The target is a phosphopantetheine-binding protein from Cyanophyceae.

Target sequence: SPDAATRNLANSFVLPRNPIEAQLTHIWSEVLGLERIGVKDNFFELGGHSLLATQVLSRINSAFGLDLSVQIMFESPTIAGIASYIQAVEWAAQDSSERKLNHENTEVVEF

Starting nanobody, numbered sequentially rather than by an antibody scheme: DVQLVESGGGLVQPGGSLRLSCAASESTFTSNNNAWYRQGPGEQRELVAVIYRGGVTLYADSVKGRFTISRDNAKNMVYLLMSNLRPEDTAVYYCNRRGGSPWGQGTQVTVSS

A model of the two together, with the target as the first chain:
């Protein structure tokens, strides 16, 4: 008879709460080979390590058109944390675009 | 550089719907992250919706559940379907890719009661 494998994680299981979290969950599940990942689960407690983190980030960068370094996994080792960072980058990029649009006589290229 | 032409705007009653279209001069426009922005009278341009390279979408809280961004890569077109429009949605709407091309002229949406 099947007995569900118990999670040995510090946090309660939390399902994806938005499309960004859903896509990150899909990516993590494929790379880690796990069927059930909560958005607050710690990547390294799930059995992740530097090589798998590099693979996860490569897929994230491809899916979201970003250039995140592996360092973000060490700083924010959860799906929820990375999703929040992706959203924050979007609003920060908007602020930069508005600053460029509001400048007059600004040199755009120096290199 | 990419030239952008927004269309589909108009005058609509509260609760109405509109579909905005964005045509771009370069065929790679829809291979990137694409976005819609809007600028109301006396306001700064604000991000409304994003569709990422992989197809995931992000919406400003003020439009979530009412607006849908989509694209057709074959036609090099990006769309914004706006439903249940409110007077505060009145603005000039612009499309662009993330990282910025020169802005188009935009398309005016006016929601009047």
């Amino acid at each position: 008879s099947p007995d569900a494998a118990t999670r040995n994680l510090a946090n309660s299981f939390v399902l994806p709460r938005n499309p960004i979290e859903a896509q990150l969950t899909h990516i993590w599940s494929e790379v880690l080979g796990l069927e059930r990942i909560g958005v607050k689960d710690n990547f390294f407690e799930l059995g992740g390590h530097s090589l798998l983190a590099t693979q996860v980030l490569s897929r994230i960068n491809s899916a979201f058109g970003l250039d995140l370094s592996v360092q973000i996994m060490f700083e924010s080792p959860t799906i929820a944390g990375i999703a929040s960072y992706i959203q924050a980058v979007e609003w920060a990029a908007q602020d930069s675009s508005e600053r460029k649009l509001n400048h007059e006589n600004t040199e755009v290229v120096e290199f | 550089d990419v030239q952008l032409v927004e269309s589909g705007g108009g005058l609509v009653q509260p609760g109405g719907s509109l579909r905005l279209s964005c045509a771009a001069s370069e065929s790679t426009f829809t291979s990137n992250n694409n976005a819609w922005y809007r600028q109301g009278p006396g306001e700064q341009r604000e991000l409304v919706a994003v569709i990422y390279r992989g197809g995931v979408t992000l919406y400003a809280d003020s439009v979530k559940g009412r607006f849908t961004i989509s694209r057709d890569n074959a036609k090099n077109m990006v769309y914004l379907l706006m439903s249940n429009l409110r007077p505060e949605d009145t603005a000039v709407y612009y499309c662009n890719r993330r990282g910025g091309s020169p802005w188009g002229q935009g398309t005016q949406v006016t929601v009047s009661s």

Every structure and outcome here comes from structure prediction, and no binding has been measured.

The first candidate, R98K, scores about level with the starting design. In the binder's CDR3 loop, R98 forms a salt bridge with target E90. With lysine, the pose shifts, and the side chain lies against E90 and hydrogen-bonds to its backbone. Another long, positive residue can apparently serve here through different contacts. The starting design remains the template, the best design so far, on which each new candidate is built.

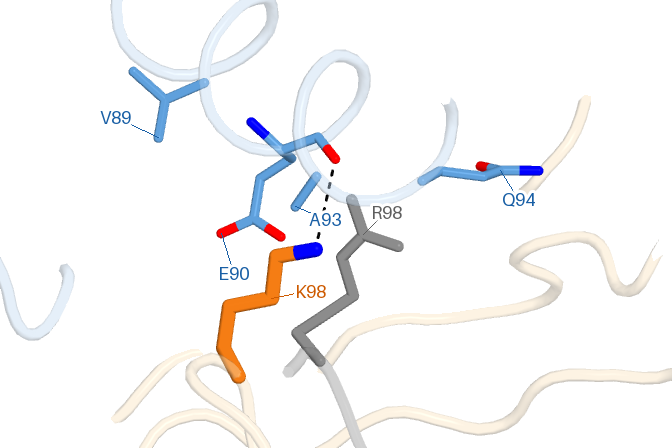
R98K near target E90, A93 and Q94, with the old side chain in gray, the new one in orange and target residues in blue. In every panel, a dashed line is a polar contact in that particular model; the description keeps to bonds found in a majority of the models.

Y52W+T57Y+L58G is a far poorer predicted binder than the template. These substitutions all lie in CDR2, where Y52 rests against target F64 and hydrogen-bonds to E90, T57 grazes target P19, and L58 covers target Q87 and E90. The candidate has no reliable placement, so its new contacts cannot be read. Larger rings may crowd the interface while glycine removes packing, but the effects cannot be separated.

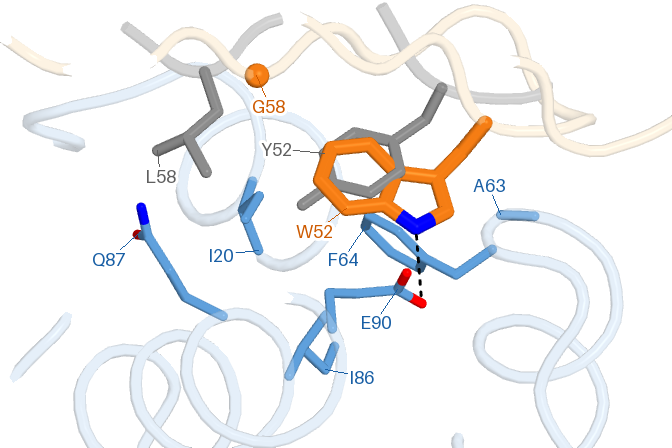
Y52W and L58G among target I20, F64, I86, Q87 and E90.

G54R is predicted to impair binding severely. In the template, this CDR2 glycine makes a backbone-to-backbone hydrogen bond with target A63; with arginine, no convincing complex forms. Where two main chains come so close, a long, charged side chain may be hard to accommodate.

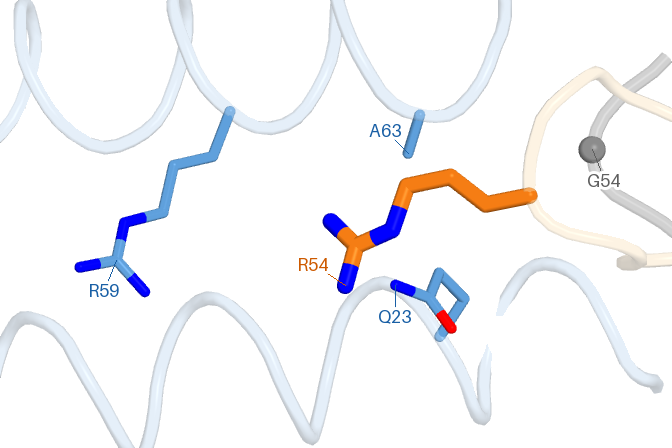
G54R beside target Q23, R59 and A63.

With Y52R+R53Y, the modelled interaction gets much weaker. The swap takes the aromatic ring away from target F64 and E90 and moves it to position 53, where arginine only skims target N61, S62, A63 and G65. The resulting pose is uncertain. Since the loop keeps its composition and charge, the result suggests that the exact position of each side chain matters.

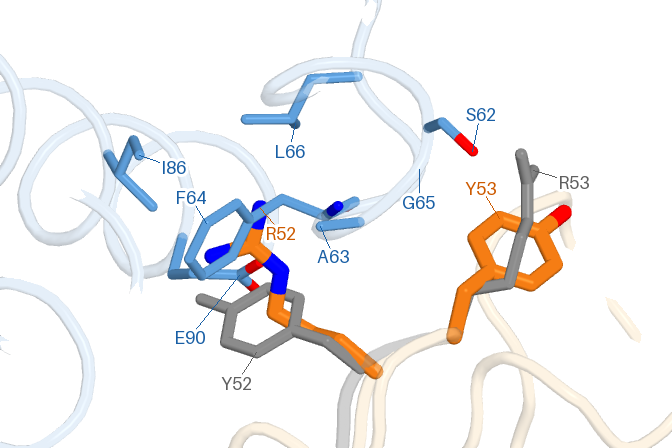
Y52R+R53Y laid onto the template's pose, near target A63, F64, G65 and E90.

G54S+L58K+R98A scores far below the template and cannot be placed with confidence. It alters three contact points together: the glycine bonded to target A63, the leucine against target Q87 and E90, and the arginine paired with that same glutamate. Alanine cannot make a salt bridge, which is one plausible cost, though either of the other substitutions could contribute.

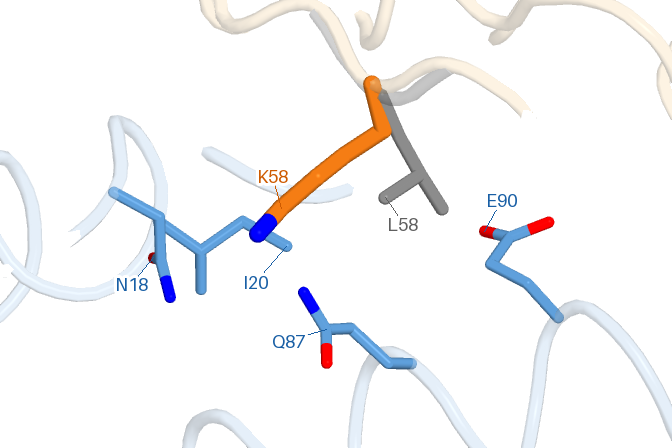
L58K laid onto the template's pose, near target I20, Q87 and E90.

N33A+T57Q is a much poorer predicted binder. N33, in CDR1, hydrogen-bonds to the backbone of target F64, whereas T57 hardly reaches target P19. Alanine has no polar side chain to supply such a bond. That is a tempting explanation, but with two substitutions and no dependable pose, it does not establish that N33 is required.

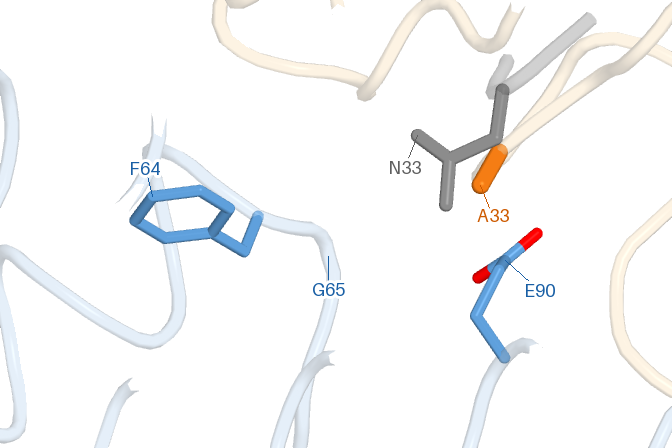
N33A next to target F64, G65 and E90.

Y52R alone makes the modelled interaction far weaker, leaving no well-defined pose. Arginine might seem a natural partner for target E90, but tyrosine both hydrogen-bonds to that glutamate and lays a ring against target F64. This single substitution suggests that a complementary charge cannot replace the ring's fit.

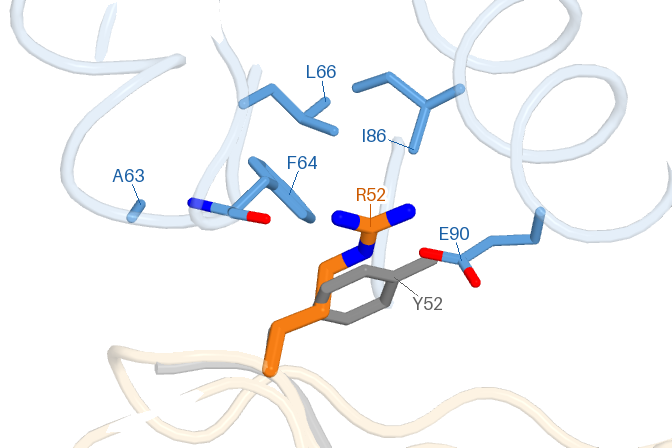
Y52R laid onto the template's pose, among target F64, L66, I86 and E90.

R98N is predicted to impair binding. Asparagine cannot reproduce the salt bridge to target E90, and the binder's position becomes uncertain. Lysine is tolerated here while this short, neutral residue is not, so reach, positive charge or both probably matter. The starting design is still the template.

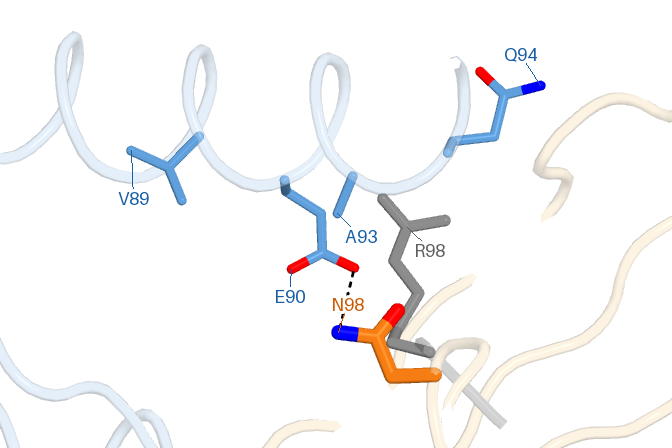
R98N near target V89, E90, A93 and Q94.

L58N+G99R scores above the template. The pose shifts, and position 58 trades leucine's contacts with target Q87 and E90 for asparagine's contact with target W91. In CDR3, G99 has no consistent partner, and the arginine replacing it only brushes target E110. Binder framework residue L47 also comes to rest against target E90. The benefit may come from this reseating along the target helix, although neither substitution can be credited alone. Both are carried forward in the new template.

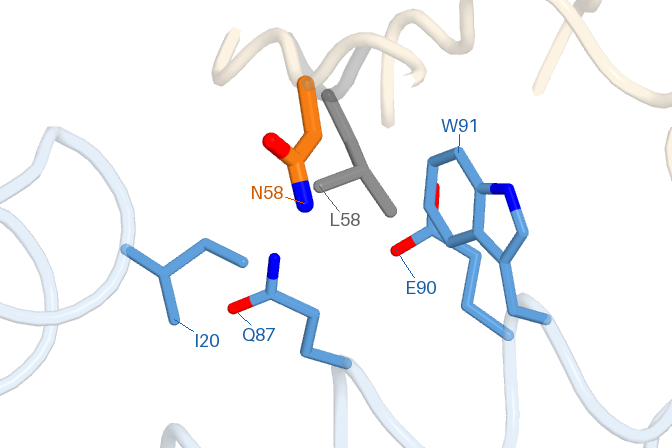
L58N beside target Q87, E90 and W91.

With G54Y, the modelled interaction gets weaker. Tyrosine packs against target A63 and F64 and hydrogen-bonds to E90, but glycine's backbone bond to target A63 is gone. As the pose moves, binder A60 gains contact with target W91, while binder V50 loses target E90 and binder V56 loses target Q23 and F64. The large ring seems to make its contacts at too great a cost to its neighbours.

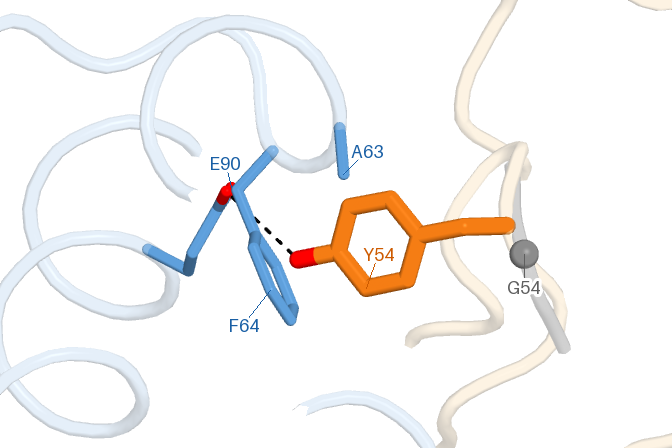
G54Y with target A63, F64 and E90, the template binder laid onto the candidate's pose.

R99F leaves predicted binding essentially unchanged. The binder's arginine makes only glancing contact with target E110, and phenylalanine does no more with target E90 and A93. Elsewhere, binder N58 gains a hydrogen bond to target Q87 as binder V50 loses contact with target E90. Position 99 appears peripheral in this template, which keeps its arginine.

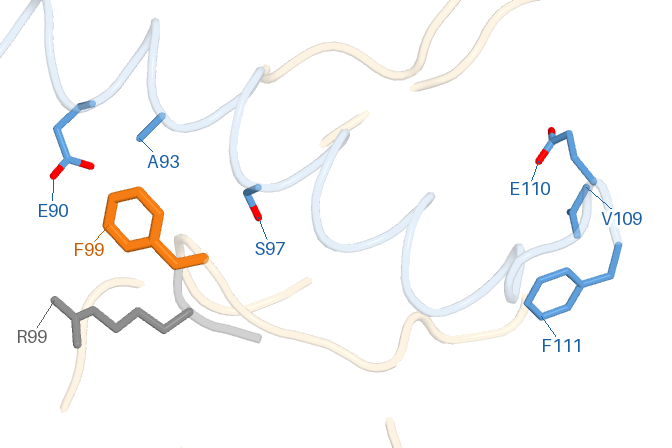
R99F near target E90, A93 and E110.

N33V+R53T+G54N scores about the same as the template. Valine gives up the hydrogen bond from position 33 to the backbone of target F64, and threonine only skims the stretch around target G65, where R53 packs. N54, however, keeps the backbone bond to target A63 and adds packing against A63 and F64. In the shifted pose, binder A60 meets target W91 and binder V56 leaves target Q23. Gains and losses may cancel, and N33 is replaceable in this combination. The template stays as it is.

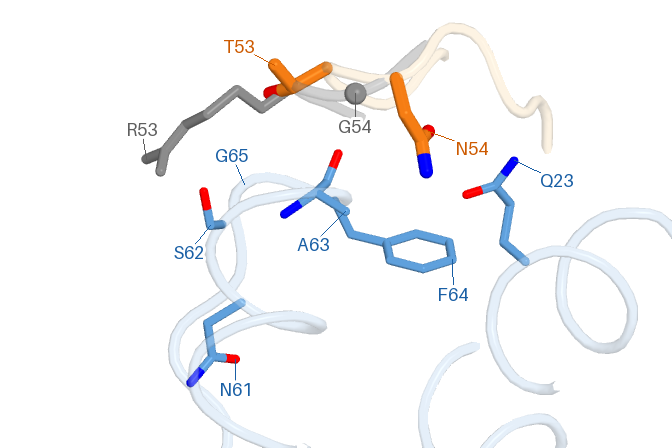
R53T and G54N along target S62, A63, F64 and G65.

R53T+V56I is a far poorer predicted binder, with no trustworthy pose. In the template, R53 lies against target G65, and V56 sits in a largely hydrophobic patch formed by target P19, I20, Q23 and F64. Isoleucine adds just one carbon, and R53T is tolerated in the preceding combination, so the contacts do not explain a drop this large. Neither substitution is kept.

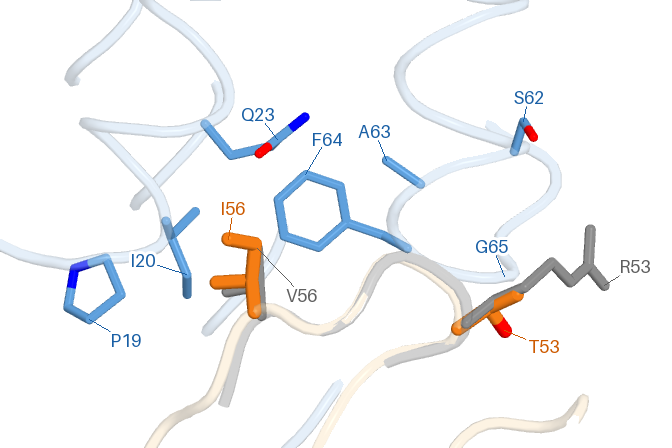
R53T+V56I with target P19, I20, Q23, F64 and G65.

V50L+G54N+S101G is predicted to improve binding. L50 in CDR2 touches target E90, as valine does, and position 101 in CDR3 has no steady contact before or after. N54 preserves glycine's backbone bond to target A63 while adding packing against A63 and F64. The pose also adjusts: binder N33 and R53 gain hydrogen bonds to the backbones of target G65 and S62, respectively, and binder A60 reaches target W91.

Asparagine may be compact enough to add contact without displacing the backbone bond, which is lost with tyrosine. G54N is not tested alone, however, so the gain belongs to the group. All three substitutions enter the template.

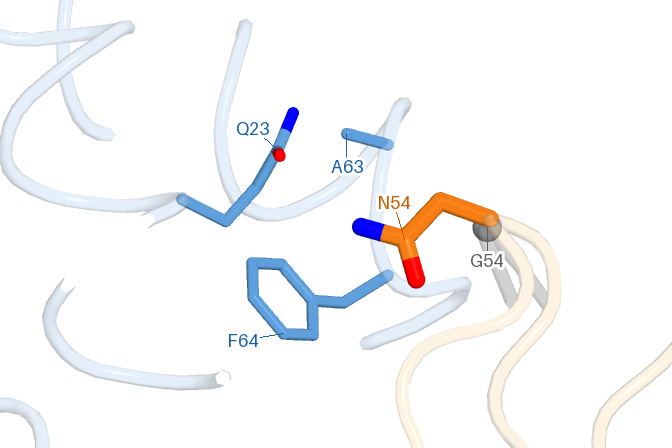
G54N beside target Q23, A63 and F64.

Y52K scores far below this template, and its binding mode is unresolved. By now Y52 packs against target F64 and L66, with no hydrogen bond to E90. Lysine would put a flexible, charged chain against these nonpolar residues. As with arginine, the likely problem is the loss of a well-fitted ring.

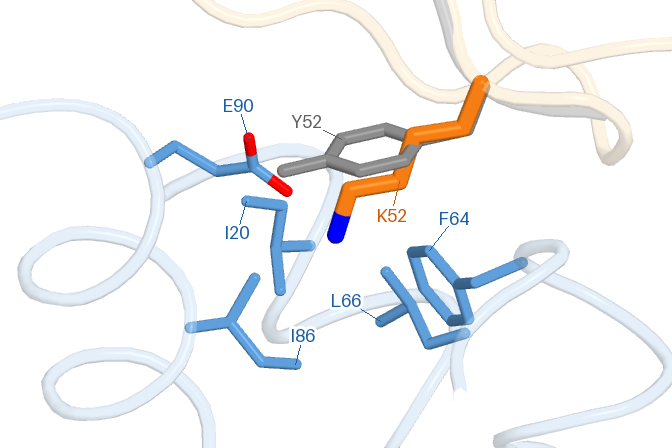
Y52K laid onto the template's pose, among target F64, L66, I86 and E90.

Y52F+R98W is predicted to impair binding greatly, and no clear pose emerges. Phenylalanine retains the ring that meets target F64 and L66, lacking only the hydroxyl. Tryptophan replaces an arginine that makes both a salt bridge with target E90 and a hydrogen bond to its backbone. R98W is the more drastic change and, given R98N, the likelier cause, but Y52F cannot be assumed harmless.

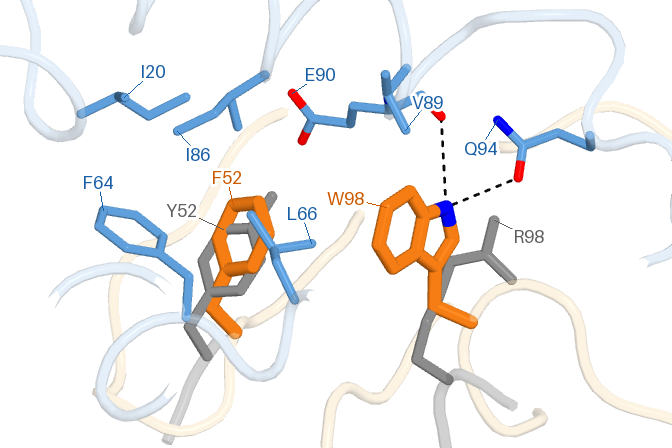
Y52F+R98W with target F64, L66, I86, E90 and Q94.

With V56I, the modelled interaction gets stronger. In the current template, valine contacts target P19, I20 and F64; isoleucine keeps these and also reaches Q23. Binder N58 gains a hydrogen bond to the backbone of target Q87 as well. The slightly larger hydrophobic side chain probably fills the patch better in this pose, and it is kept. The contrast with R53T+V56I could reflect the retention of R53, the intervening changes to the template, or both. A substitution that fares badly in a pair can still help in another setting.

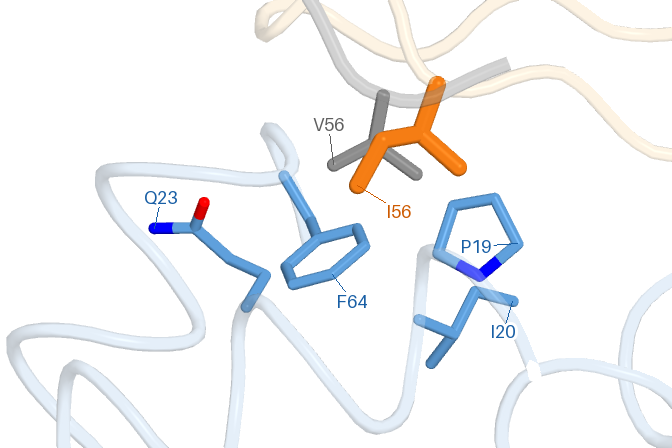
V56I among target P19, I20, Q23 and F64.

This candidate is the best design overall, carrying V50L+G54N+V56I+L58N+G99R+S101G. It is a far better predicted binder than the starting nanobody, although confidence in its modelled interface is only moderate.

Final sequence: DVQLVESGGGLVQPGGSLRLSCAASESTFTSNNNAWYRQGPGEQRELVALIYRNGITNYADSVKGRFTISRDNAKNMVYLLMSNLRPEDTAVYYCNRRRGGPWGQGTQVTVSS

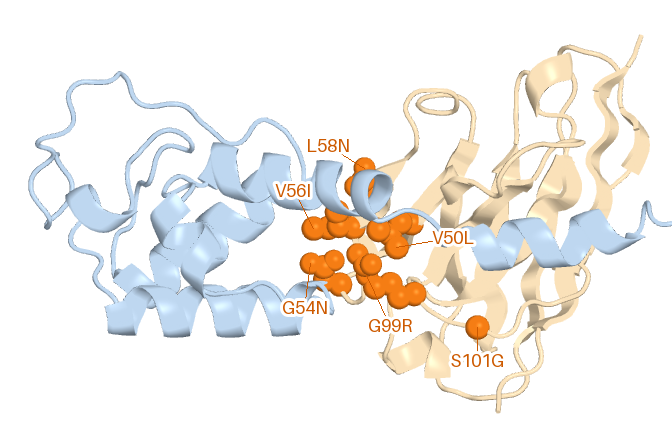
The whole final complex, with the target in pale blue, the binder in pale orange and side chains that differ from the start as orange spheres.

The predictions favor a binder whose CDR2 covers the nonpolar surface around target F64. Tyrosine is preferred at position 52, where it finally packs against target F64, L66 and I86. Position 56 suits a branched hydrophobic residue facing target P19, I20, Q23 and F64, with isoleucine ahead in the final setting. Beside this packing, binder N33, R53 and N54 hydrogen-bond to the target backbone from S62 to G65. Position 54 does well with glycine or asparagine, both of which keep the backbone bond to target A63.

On the target helix bearing Q87, E90 and W91, the predictions favor a long, positive side chain at binder position 98, directed at E90. Binder L47, L50, N58 and A60 supply the surrounding packing. Binder R99 also forms a salt bridge with target E90 in the final model, although phenylalanine does about as well there in an earlier template.

The changes to avoid, according to the predictions, are a positive residue in place of Y52, arginine or tyrosine at position 54, and a neutral residue at position 98. Substitutions seen only in groups, whether the group gains or loses, need a test of their own before they become rules.